# Nanobody design against a DUF1249 domain-containing protein

Target, a DUF1249 domain-containing protein from Pseudomonadota: MMQTLRQGRMPRNSLVAPLPNSFSGLMEMYEGNYIRLRKLLGDKDSMPAVAVSRVDHGMDLYLQVLEQTKYTATIALTYYFSDAEEGFLAYPNLKLRIYYDALQAEVMSQAYKRRDPNFHAFNHKVDPTLLKRWRMNRFLYKWLSYCDRQGHSFQVGATSGQNQLITKNVEIPLQDKASSSTIIE

Starting nanobody, numbered sequentially along the chain: QVQLQESGGGLVQAGGSLRLSCAASGSIVIFFFTGWYRQAPGKEREFVATITSNGSTNYADSVKGRFTISRDNAKNTVYLQMNSLKPEDTAVYYCAVSFLFEVDSEEDYDYWGQGTQVTVSS

Folding the sequences together gives this model.
């Protein structure tokens, strides 16, 4: 009678899901996001400092490594959408921190844009800061899953034909035209 | 506070047309996935159409060829053009929006409108 609810793969905790806004639920999001980011980015020692992943029938995904140490990395990840007149909108434009020792990743911030912060609000009696963190990291979790389904990857040496990885002469349209990146082959 | 406002509902004869609008108001809001759903009295809410920010659309089989979902990013508004209306299209129509780029279930929508009544008389 009870069969797999999804074609293919049962969720790891099909009987018990992490509670929203709980500390343990947040830690599970950090761990899940680490796994997904490591798959997207590849080996930490060969991450491109600036790159674009391009897929058929999808949006270009932009990566910038802002800081990397032996134990951590800070990256920016976003799409860019053209404005009809002059410019680009970066969205979701997330700054992410990766903790290699803890096997966790989290959303540190989202760069300013015209967003309604109330989309994070619940009618629950829980810590609003914890709730905001959980919602942003759940967004990241779903977004990274979407990127994976679209075929995005920043692994150096990916086969041509699934995505095109561009690591040289990348220009970041909305971050800063004076950045260290340029489009030169 | 984001508020979604549906408009364009009403009473129409079978074979007629209506255009529903879903507009977001409030603080700065950018939505990347929008859906239309409908619920007839005594029935479950059902999927009608979806549109992504890049213009990809999906339709329920019952409305394909008759309904068109479209998006005006400058006005932050999504439209549902309903042509060749039938009495079975009578329902309350709801728009829903998400910050996600793809929505797999109704629980992933961030905001729902209050609904607008569409009544198709024979």
């Amino acid at each position: 009678m009870m069969q797999t609810l999804r074609q293919g793969r049962m969720p790891r905790n099909s009987l018990v899901a992490p509670l929203p806004n709980s500390f343990s639920g947040l830690m599970e999001m950090y761990e899940g996001n680490y796994i997904r980011l490591r798959k997207l980015l590849g080996d930490k020692d060969s991450m491109p400092a600036v790159a674009v992943s391009r897929v058929d029938h999808g949006m270009d995904l932009y990566l910038q490594v802002l800081e990397q140490t032996k134990y951590t990395a800070t990256i920016a990840l976003t799409y860019y959408f053209s404005d009809a007149e002059e410019g680009f909108l970066a969205y979701p434009n997330l700054k992410l921190r990766i903790y290699y020792d803890a096997l966790q990743a989290e959303v540190m911030s989202q760069a300013y844009k015209r967003r309604d912060p109330n989309f994070h609000a619940f009618n629950h009696k829980v810590d609003p800061t914890l709730l905001k963190r959980w919602r942003m990291n759940r967004f990241l979790y779903k977004w990274l899953s979407y990127c994976d389904r679209q075929g995005h990857s920043f692994q150096v040496g990916a086969t041509s034909g699934q995505n095109q990885l561009i690591t040289k002469n990348v220009e970041i349209p909305l971050q800063d035209k004076a950045s260290s990146s340029t489009i030169i082959e | 506070q984001v508020q979604l406002q549906e408009s364009g509902g009403g009473l129409v004869q079978a074979g007629g047309s209506l255009r529903l609008s879903c507009a977001a108001s409030g603080s700065i809001v950018i939505f990347f996935f929008t859906g239309w759903y409908r619920q007839a009295p005594g029935k479950e809410r059902e999927f009608v159409a979806t549109i992504t920010s890049n213009g990809s659309t999906n339709y329920a089989d019952s409305v394909k060829g008759r309904f068109t979902i479209s998006r005006d990013n400058a006005k932050n508004t999504v439209y549902l053009q309903m042509n060749s209306l039938k009495p079975e299209d009578t329902a309350v129509y709801y728009c829903a929006v998400s910050f996600l780029f793809e929505v797999d279930s109704e629980e992933d929508y961030d905001y729902w409108g209050q609904g607008t009544q569409v009544t198709v008389s024979s």

All structures and binding effects described here were predicted by computation, not measured in experiments.

## 1. I28→D and D110→Y

Binder I28, in CDR1, grazed target R115, while binder D110, in CDR3, had no lasting contact. The short version for I28→D with D110→Y: much worse predicted binding.

The mutant could not be placed reliably on the target, so its contacts offered no explanation. The starting design remained the running best.

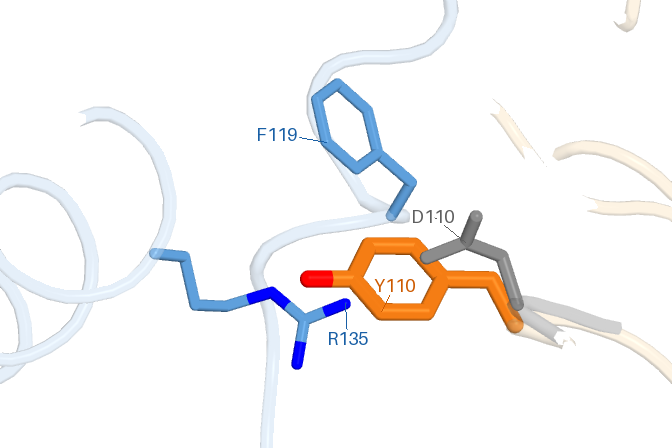
D110→Y overlaid on the earlier pose near target F119 and R135, with the old side chain gray, the new one orange and target residues blue. Dashes in these pictures mark polar contacts in a single prediction; some don't hold up in repeat predictions, and the text doesn't count them.

## 2. I30→V and S53→W

Binder I30 brushed target L89, and binder S53, in CDR2, had no steady partner. Given I30→V and S53→W, the binder was predicted to bind the target better, and this became the running best.

In a different pose, V30 lay against target F119 and W53 against target M59 and F81. The large indole plausibly buried nonpolar surface that serine could not reach, although neither change was tested alone.

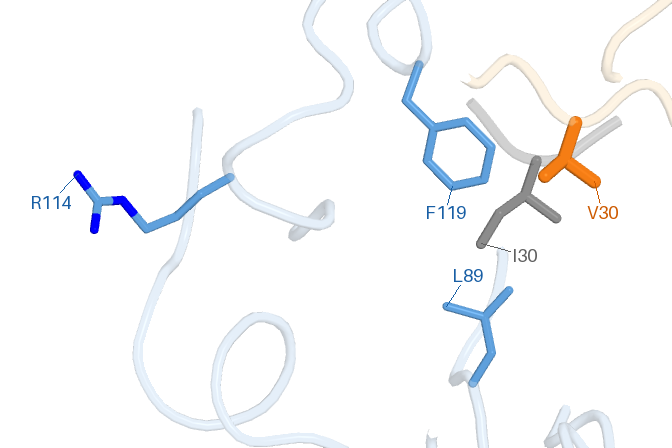
I30→V with target L89, R114 and F119.

## 3. F99→Y and D108→Y

Binder F99 hydrogen-bonded to target Y91 through its backbone and rested against F119 and A121. Binder D108 formed salt bridges with target R138 and K142. Compared with the running best, the F99→Y, D108→Y mutant was predicted to bind far worse and was dropped.

No dependable pose emerged. Losing the carboxylate that paired with these basic residues was a likely cost, though the added hydroxyl at 99 may also have mattered.

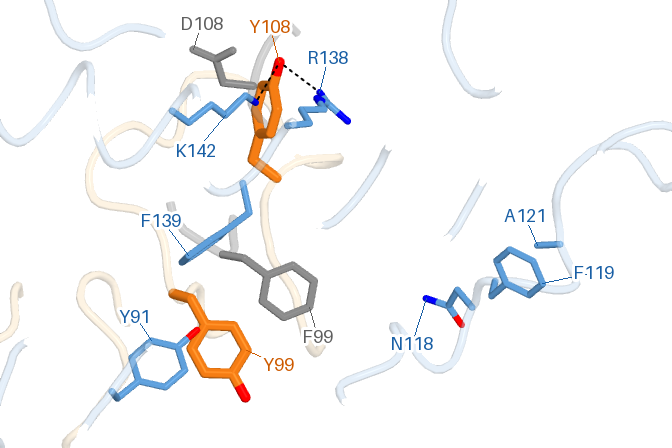
F99→Y and D108→Y with target Y91, F119, A121, R138 and K142.

## 4. F32→Y and W53→S

Binder F32 sat against target F81 and Y91, and binder W53 against M59 and F81. The short version for F32→Y with W53→S: predicted to bind much more weakly, so neither was kept.

The pose changed, leaving Y32 only skimming target Y146 and S53 without a stable contact. Both changes made side chains facing a largely nonpolar patch more polar, which probably suited it poorly.

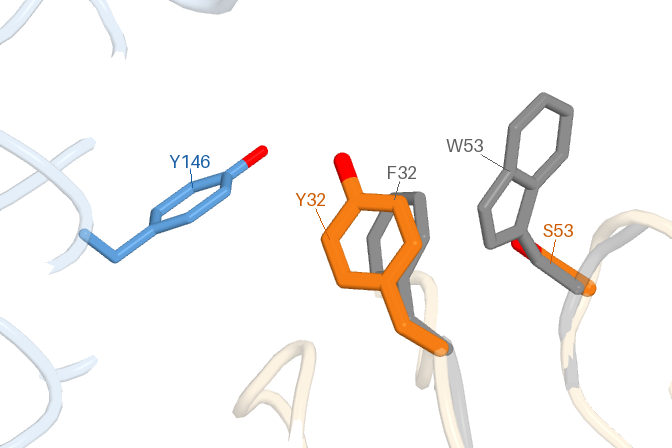
F32→Y and W53→S with target Y146, the old binder overlaid on the new pose.

## 5. L100→V and F101→W

Binder L100 leaned on target F139 and K142, while binder F101 nestled among M59, Y79, F81, Y91, P92, W143 and Y146. With L100→V and F101→W, the binder was expected to bind far worse, and the running best stood.

The mutant's placement was uncertain. Tryptophan may have been too bulky for this aromatic pocket, or valine too short to replace leucine.

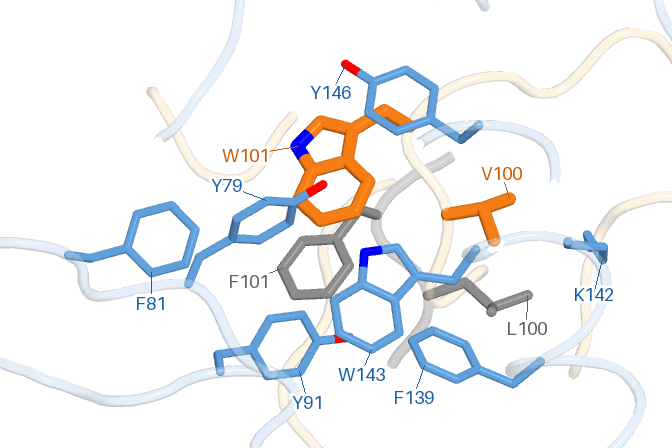
F101→W and L100→V with target Y79, Y91, F139, K142, W143 and Y146.

## 6. F32→R and F101→L

Binder F32 and F101 both touched target F81 and Y91, with F101 also filling the aromatic pocket. The F32→R, F101→L mutant was assessed against the running best. Its predicted binding was far worse, and it was discarded.

Modelling gave no trustworthy arrangement. Arginine would have brought a charge to a nonpolar patch and leucine would have removed a ring from the pocket; either could have been responsible.

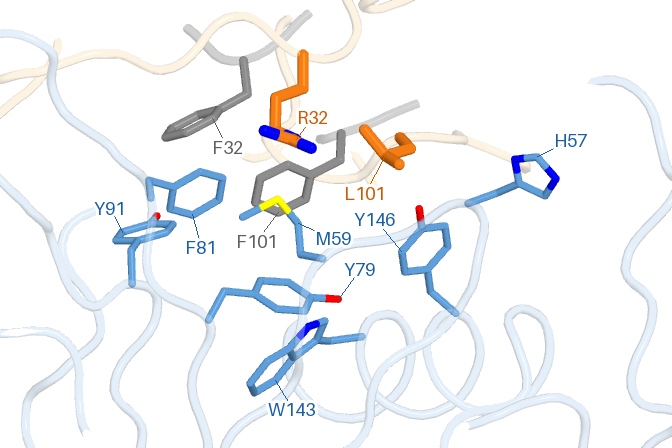
F101→L and F32→R with target M59, Y79, F81, Y91, W143 and Y146.

## 7. F31→I and F32→M

Binder F31 had no persistent target contact, whereas F32 lay against target F81 and Y91. The short version for F31→I with F32→M: better predicted binding. Both changes were carried forward.

The pose shifted, with M32 keeping the same partners and I31 still having none. Flexible, nonpolar methionine may have fitted the target's rings more easily than phenylalanine, but an indirect effect of I31 on the loop was also possible.

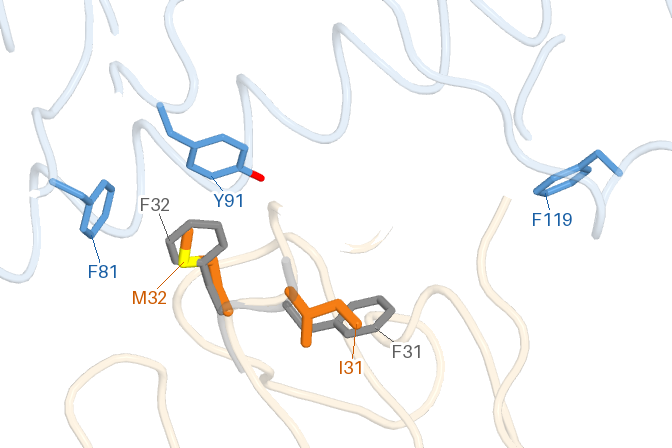
F32→M and F31→I with target F81, Y91 and F119.

## 8. M32→F and F99→L

Binder M32 contacted target F81 and Y91, and the backbone of binder F99 bonded to Y91. Given M32→F and F99→L, the binder was predicted to bind worse, so the running best was unchanged.

In a shifted pose, F32 touched target F81, Y91 and I183, and L99 kept the hydrogen bond. No lost contact explained the decline, though it was consistent with a preference for methionine at 32.

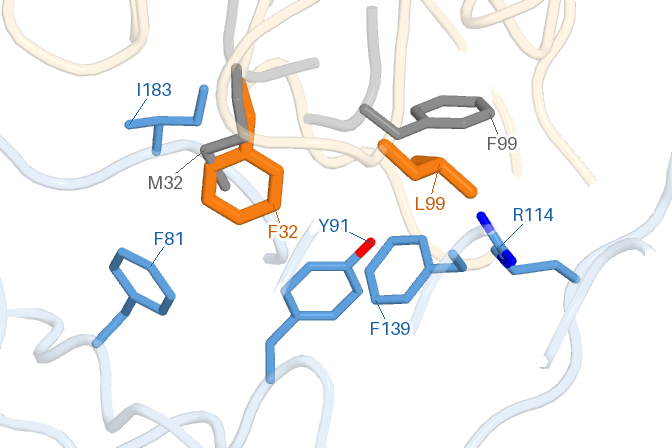
F99→L and M32→F with target F81, Y91, F139 and I183.

## 9. V29→S and M32→F

Binder V29 had no regular partner, and M32 rested on target F81 and Y91. Set against the running best, the V29→S, M32→F mutant had worse computed binding and was not kept.

F32 met the same target residues as the pose moved. This second decline with phenylalanine restored again suggested that methionine fitted better, although each mutant carried another change.

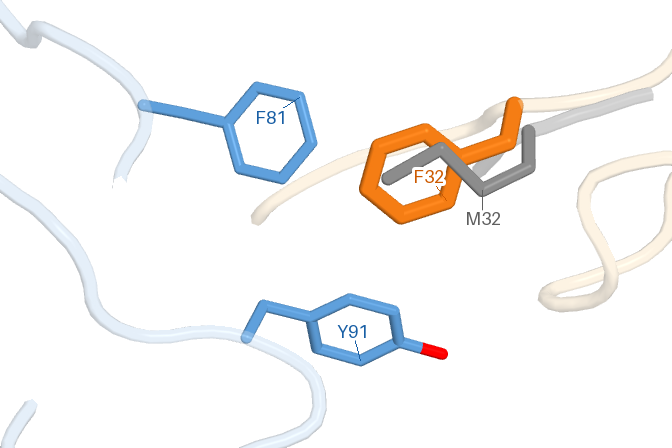
M32→F with target F81 and Y91, the old binder overlaid on the new pose.

## 10. V30→S and D108→Y

Binder V30 now lay against target Y91, and binder D108 still paired with R138 and K142. The short version for V30→S with D108→Y: far worse modelled binding. Both were dropped.

As with the earlier Y108 mutant, no reliable complex was found. The missing negative charge was the shared suspect, though serine may also have weakened the nonpolar contact with target Y91.

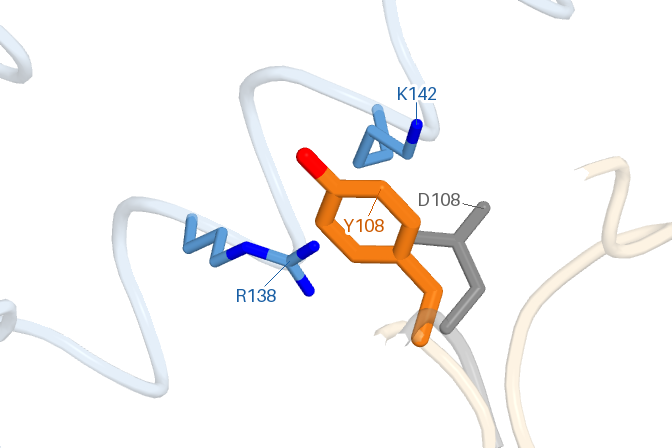
D108→Y overlaid on the earlier pose, with target R138 and K142.

## 11. V29→S and F33→I

Neither V29 nor F33 of the binder touched the target consistently. With V29→S and F33→I, the binder was expected to bind better, and it became the running best.

The pose adjusted, and S29 lightly touched target L89 while I33 gained no steady contact. These contacts explained little, so the gain may have come from the shape of CDR1. V29→S had also appeared in a losing mutant and could not be credited alone.

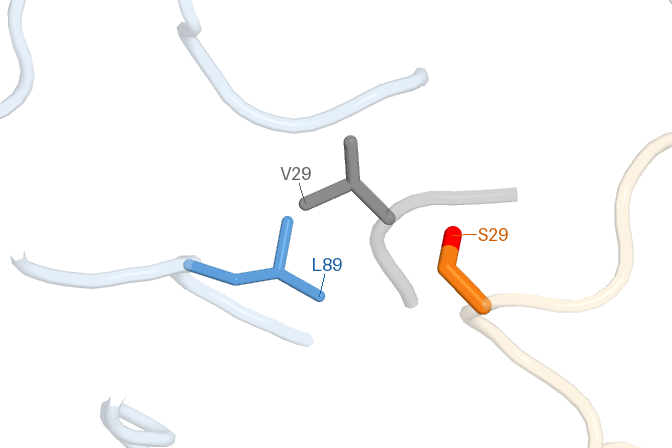
V29→S with target L89.

## 12. L100→I and D104→W

Binder L100 sat against target F139 and K142, and binder D104 formed a salt bridge with K142. The L100→I, D104→W mutant was compared with the running best. Its modelled binding was far worse, and it was set aside.

In a shifted pose, I100 kept only F139, W104 lay against target R9, M10, Y141 and K142, and binder F101 lost target P92. The tryptophan's new contacts apparently could not offset a lost salt bridge and disturbed packing nearby.

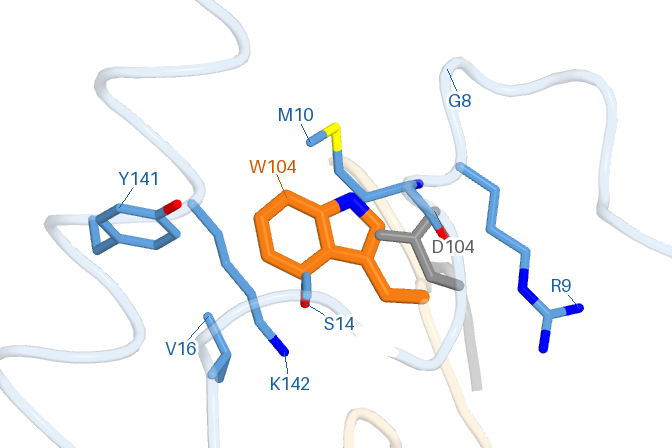
D104→W with target R9, M10, Y141 and K142, the old binder overlaid on the new pose.

## 13. F101→T and D108→Q

Binder F101 was surrounded by target M59, Y79, Y91, P92, W143 and Y146, and binder D108 paired with R138 and K142. The short version for F101→T with D108→Q: much poorer predicted binding. The running best stayed.

The binding position could not be settled. Threonine was probably too small and polar for the pocket, and neutral glutamine could not form salt bridges.

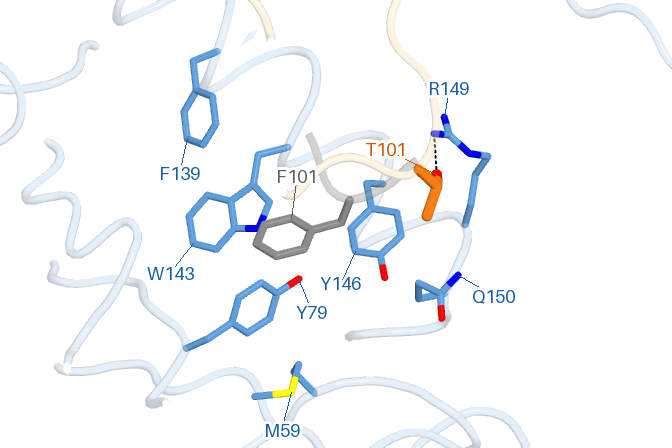
F101→T with target M59, Y79, W143 and Y146.

## 14. F101→G and E107→D

Binder F101 occupied the aromatic pocket, and binder E107 made a salt bridge with target R138. Given F101→G and E107→D, the binder was predicted to bind far worse, so neither change was retained.

The nanobody took another pose, with G101 just reaching target Y146 and D107 lying against target L15. Emptying the pocket seemed the likelier cause, though the shorter acid at 107 may have contributed.

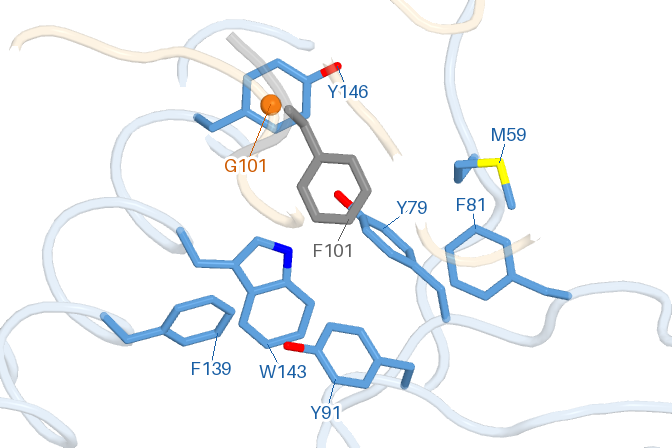
F101→G with target M59, Y79, Y91, W143 and Y146.

## 15. W53→V and Y111→R

Binder W53 rested on target M59, while binder Y111 had no sustained contact. Relative to the running best, the W53→V, Y111→R mutant had far worse predicted binding and was discarded.

In a different pose, V53 lacked a steady partner and R111 grazed target R115. As with serine earlier, a smaller residue at 53 may have failed to reach M59. Arginine also placed a positive charge near another, a possible further cost.

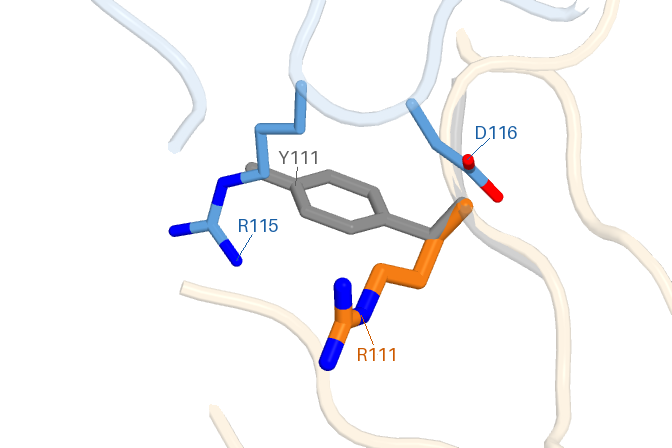
Y111→R with target R115 and D116, the old binder overlaid on the new pose.

## 16. S27→T and F99→P

Binder S27 had no stable contact, and binder F99 held target Y91 by a backbone hydrogen bond. The short version for S27→T with F99→P: about the same predicted binding. The running best was kept.

As the pose shifted, T27 brushed target R115, and P99 retained the bond while touching target F139. Proline has no backbone NH, so the bond presumably used the carbonyl oxygen and did not require an aromatic side chain.

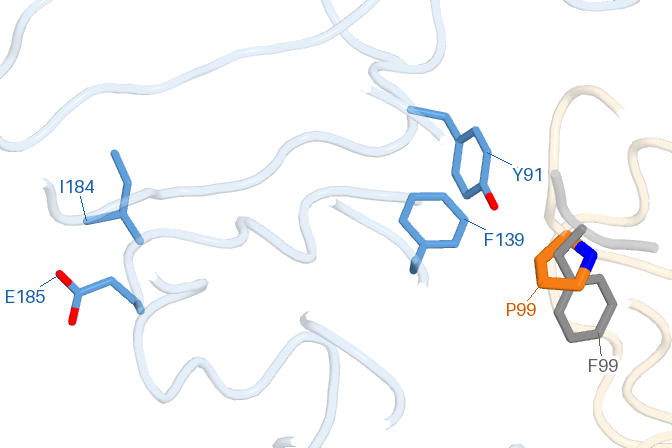
F99→P with target Y91, F139, I184 and E185.

## 17. E102→V and Y111→L

Binder E102 lay along target Y146 and formed a salt bridge with R149, while binder Y111 had no lasting partner. With E102→V and Y111→L, the binder was expected to bind far worse, and the mutant was dropped.

No convincing pose resulted. Valine could not pair with R149, a plausible cause. However, both mutants that replaced Y111 fared badly, so that tyrosine may have supported the CDR3 loop.

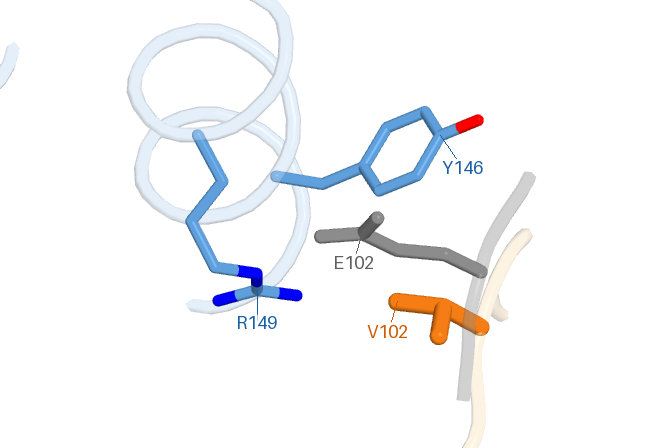
E102→V with target Y146 and R149.

## The overall best and what the target wanted

Mutant 11 was the overall best, with a confidently modelled interface and far better predicted binding than the start. It carried V29→S, I30→V, F31→I, F32→M, F33→I and S53→W, leaving CDR3 untouched.

Final sequence: QVQLQESGGGLVQAGGSLRLSCAASGSISVIMITGWYRQAPGKEREFVATITWNGSTNYADSVKGRFTISRDNAKNTVYLQMNSLKPEDTAVYYCAVSFLFEVDSEEDYDYWGQGTQVTVSS

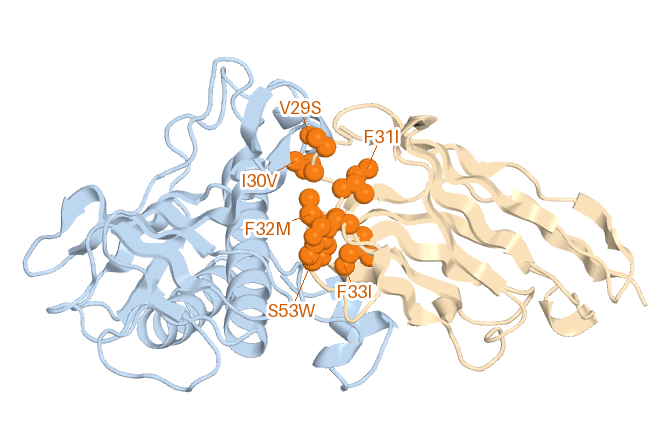
The whole final complex, with the target pale blue, the binder pale orange and side chains that differ from the start as orange spheres.

The predictions favored a nonpolar CDR3 core flanked by acids. Binder F101 filled the pocket of target M59, Y79, Y91, P92, W143 and Y146, and binder L100 covered F139 and K142. Among the binder's acids, E102 paired with target R149, D104 with K142, E107 with R138, and D108 with both R138 and K142. Binder position 99 supplied a backbone hydrogen bond to target Y91 and tolerated proline.

Outside CDR3, the predictions favored nonpolar side chains: valine at 30 against target Y91, flexible methionine at 32 against F81 and Y91, and bulky tryptophan at 53 against M59. Every gain involved CDR1, sometimes at positions with little target contact.

Because changes came in pairs, these preferences for single positions remained inferences. The predictions argued against replacing binder F101 with anything larger or smaller, putting a β-branched residue at 100, removing the acids that faced basic target residues, shrinking W53, or making position 32 polar.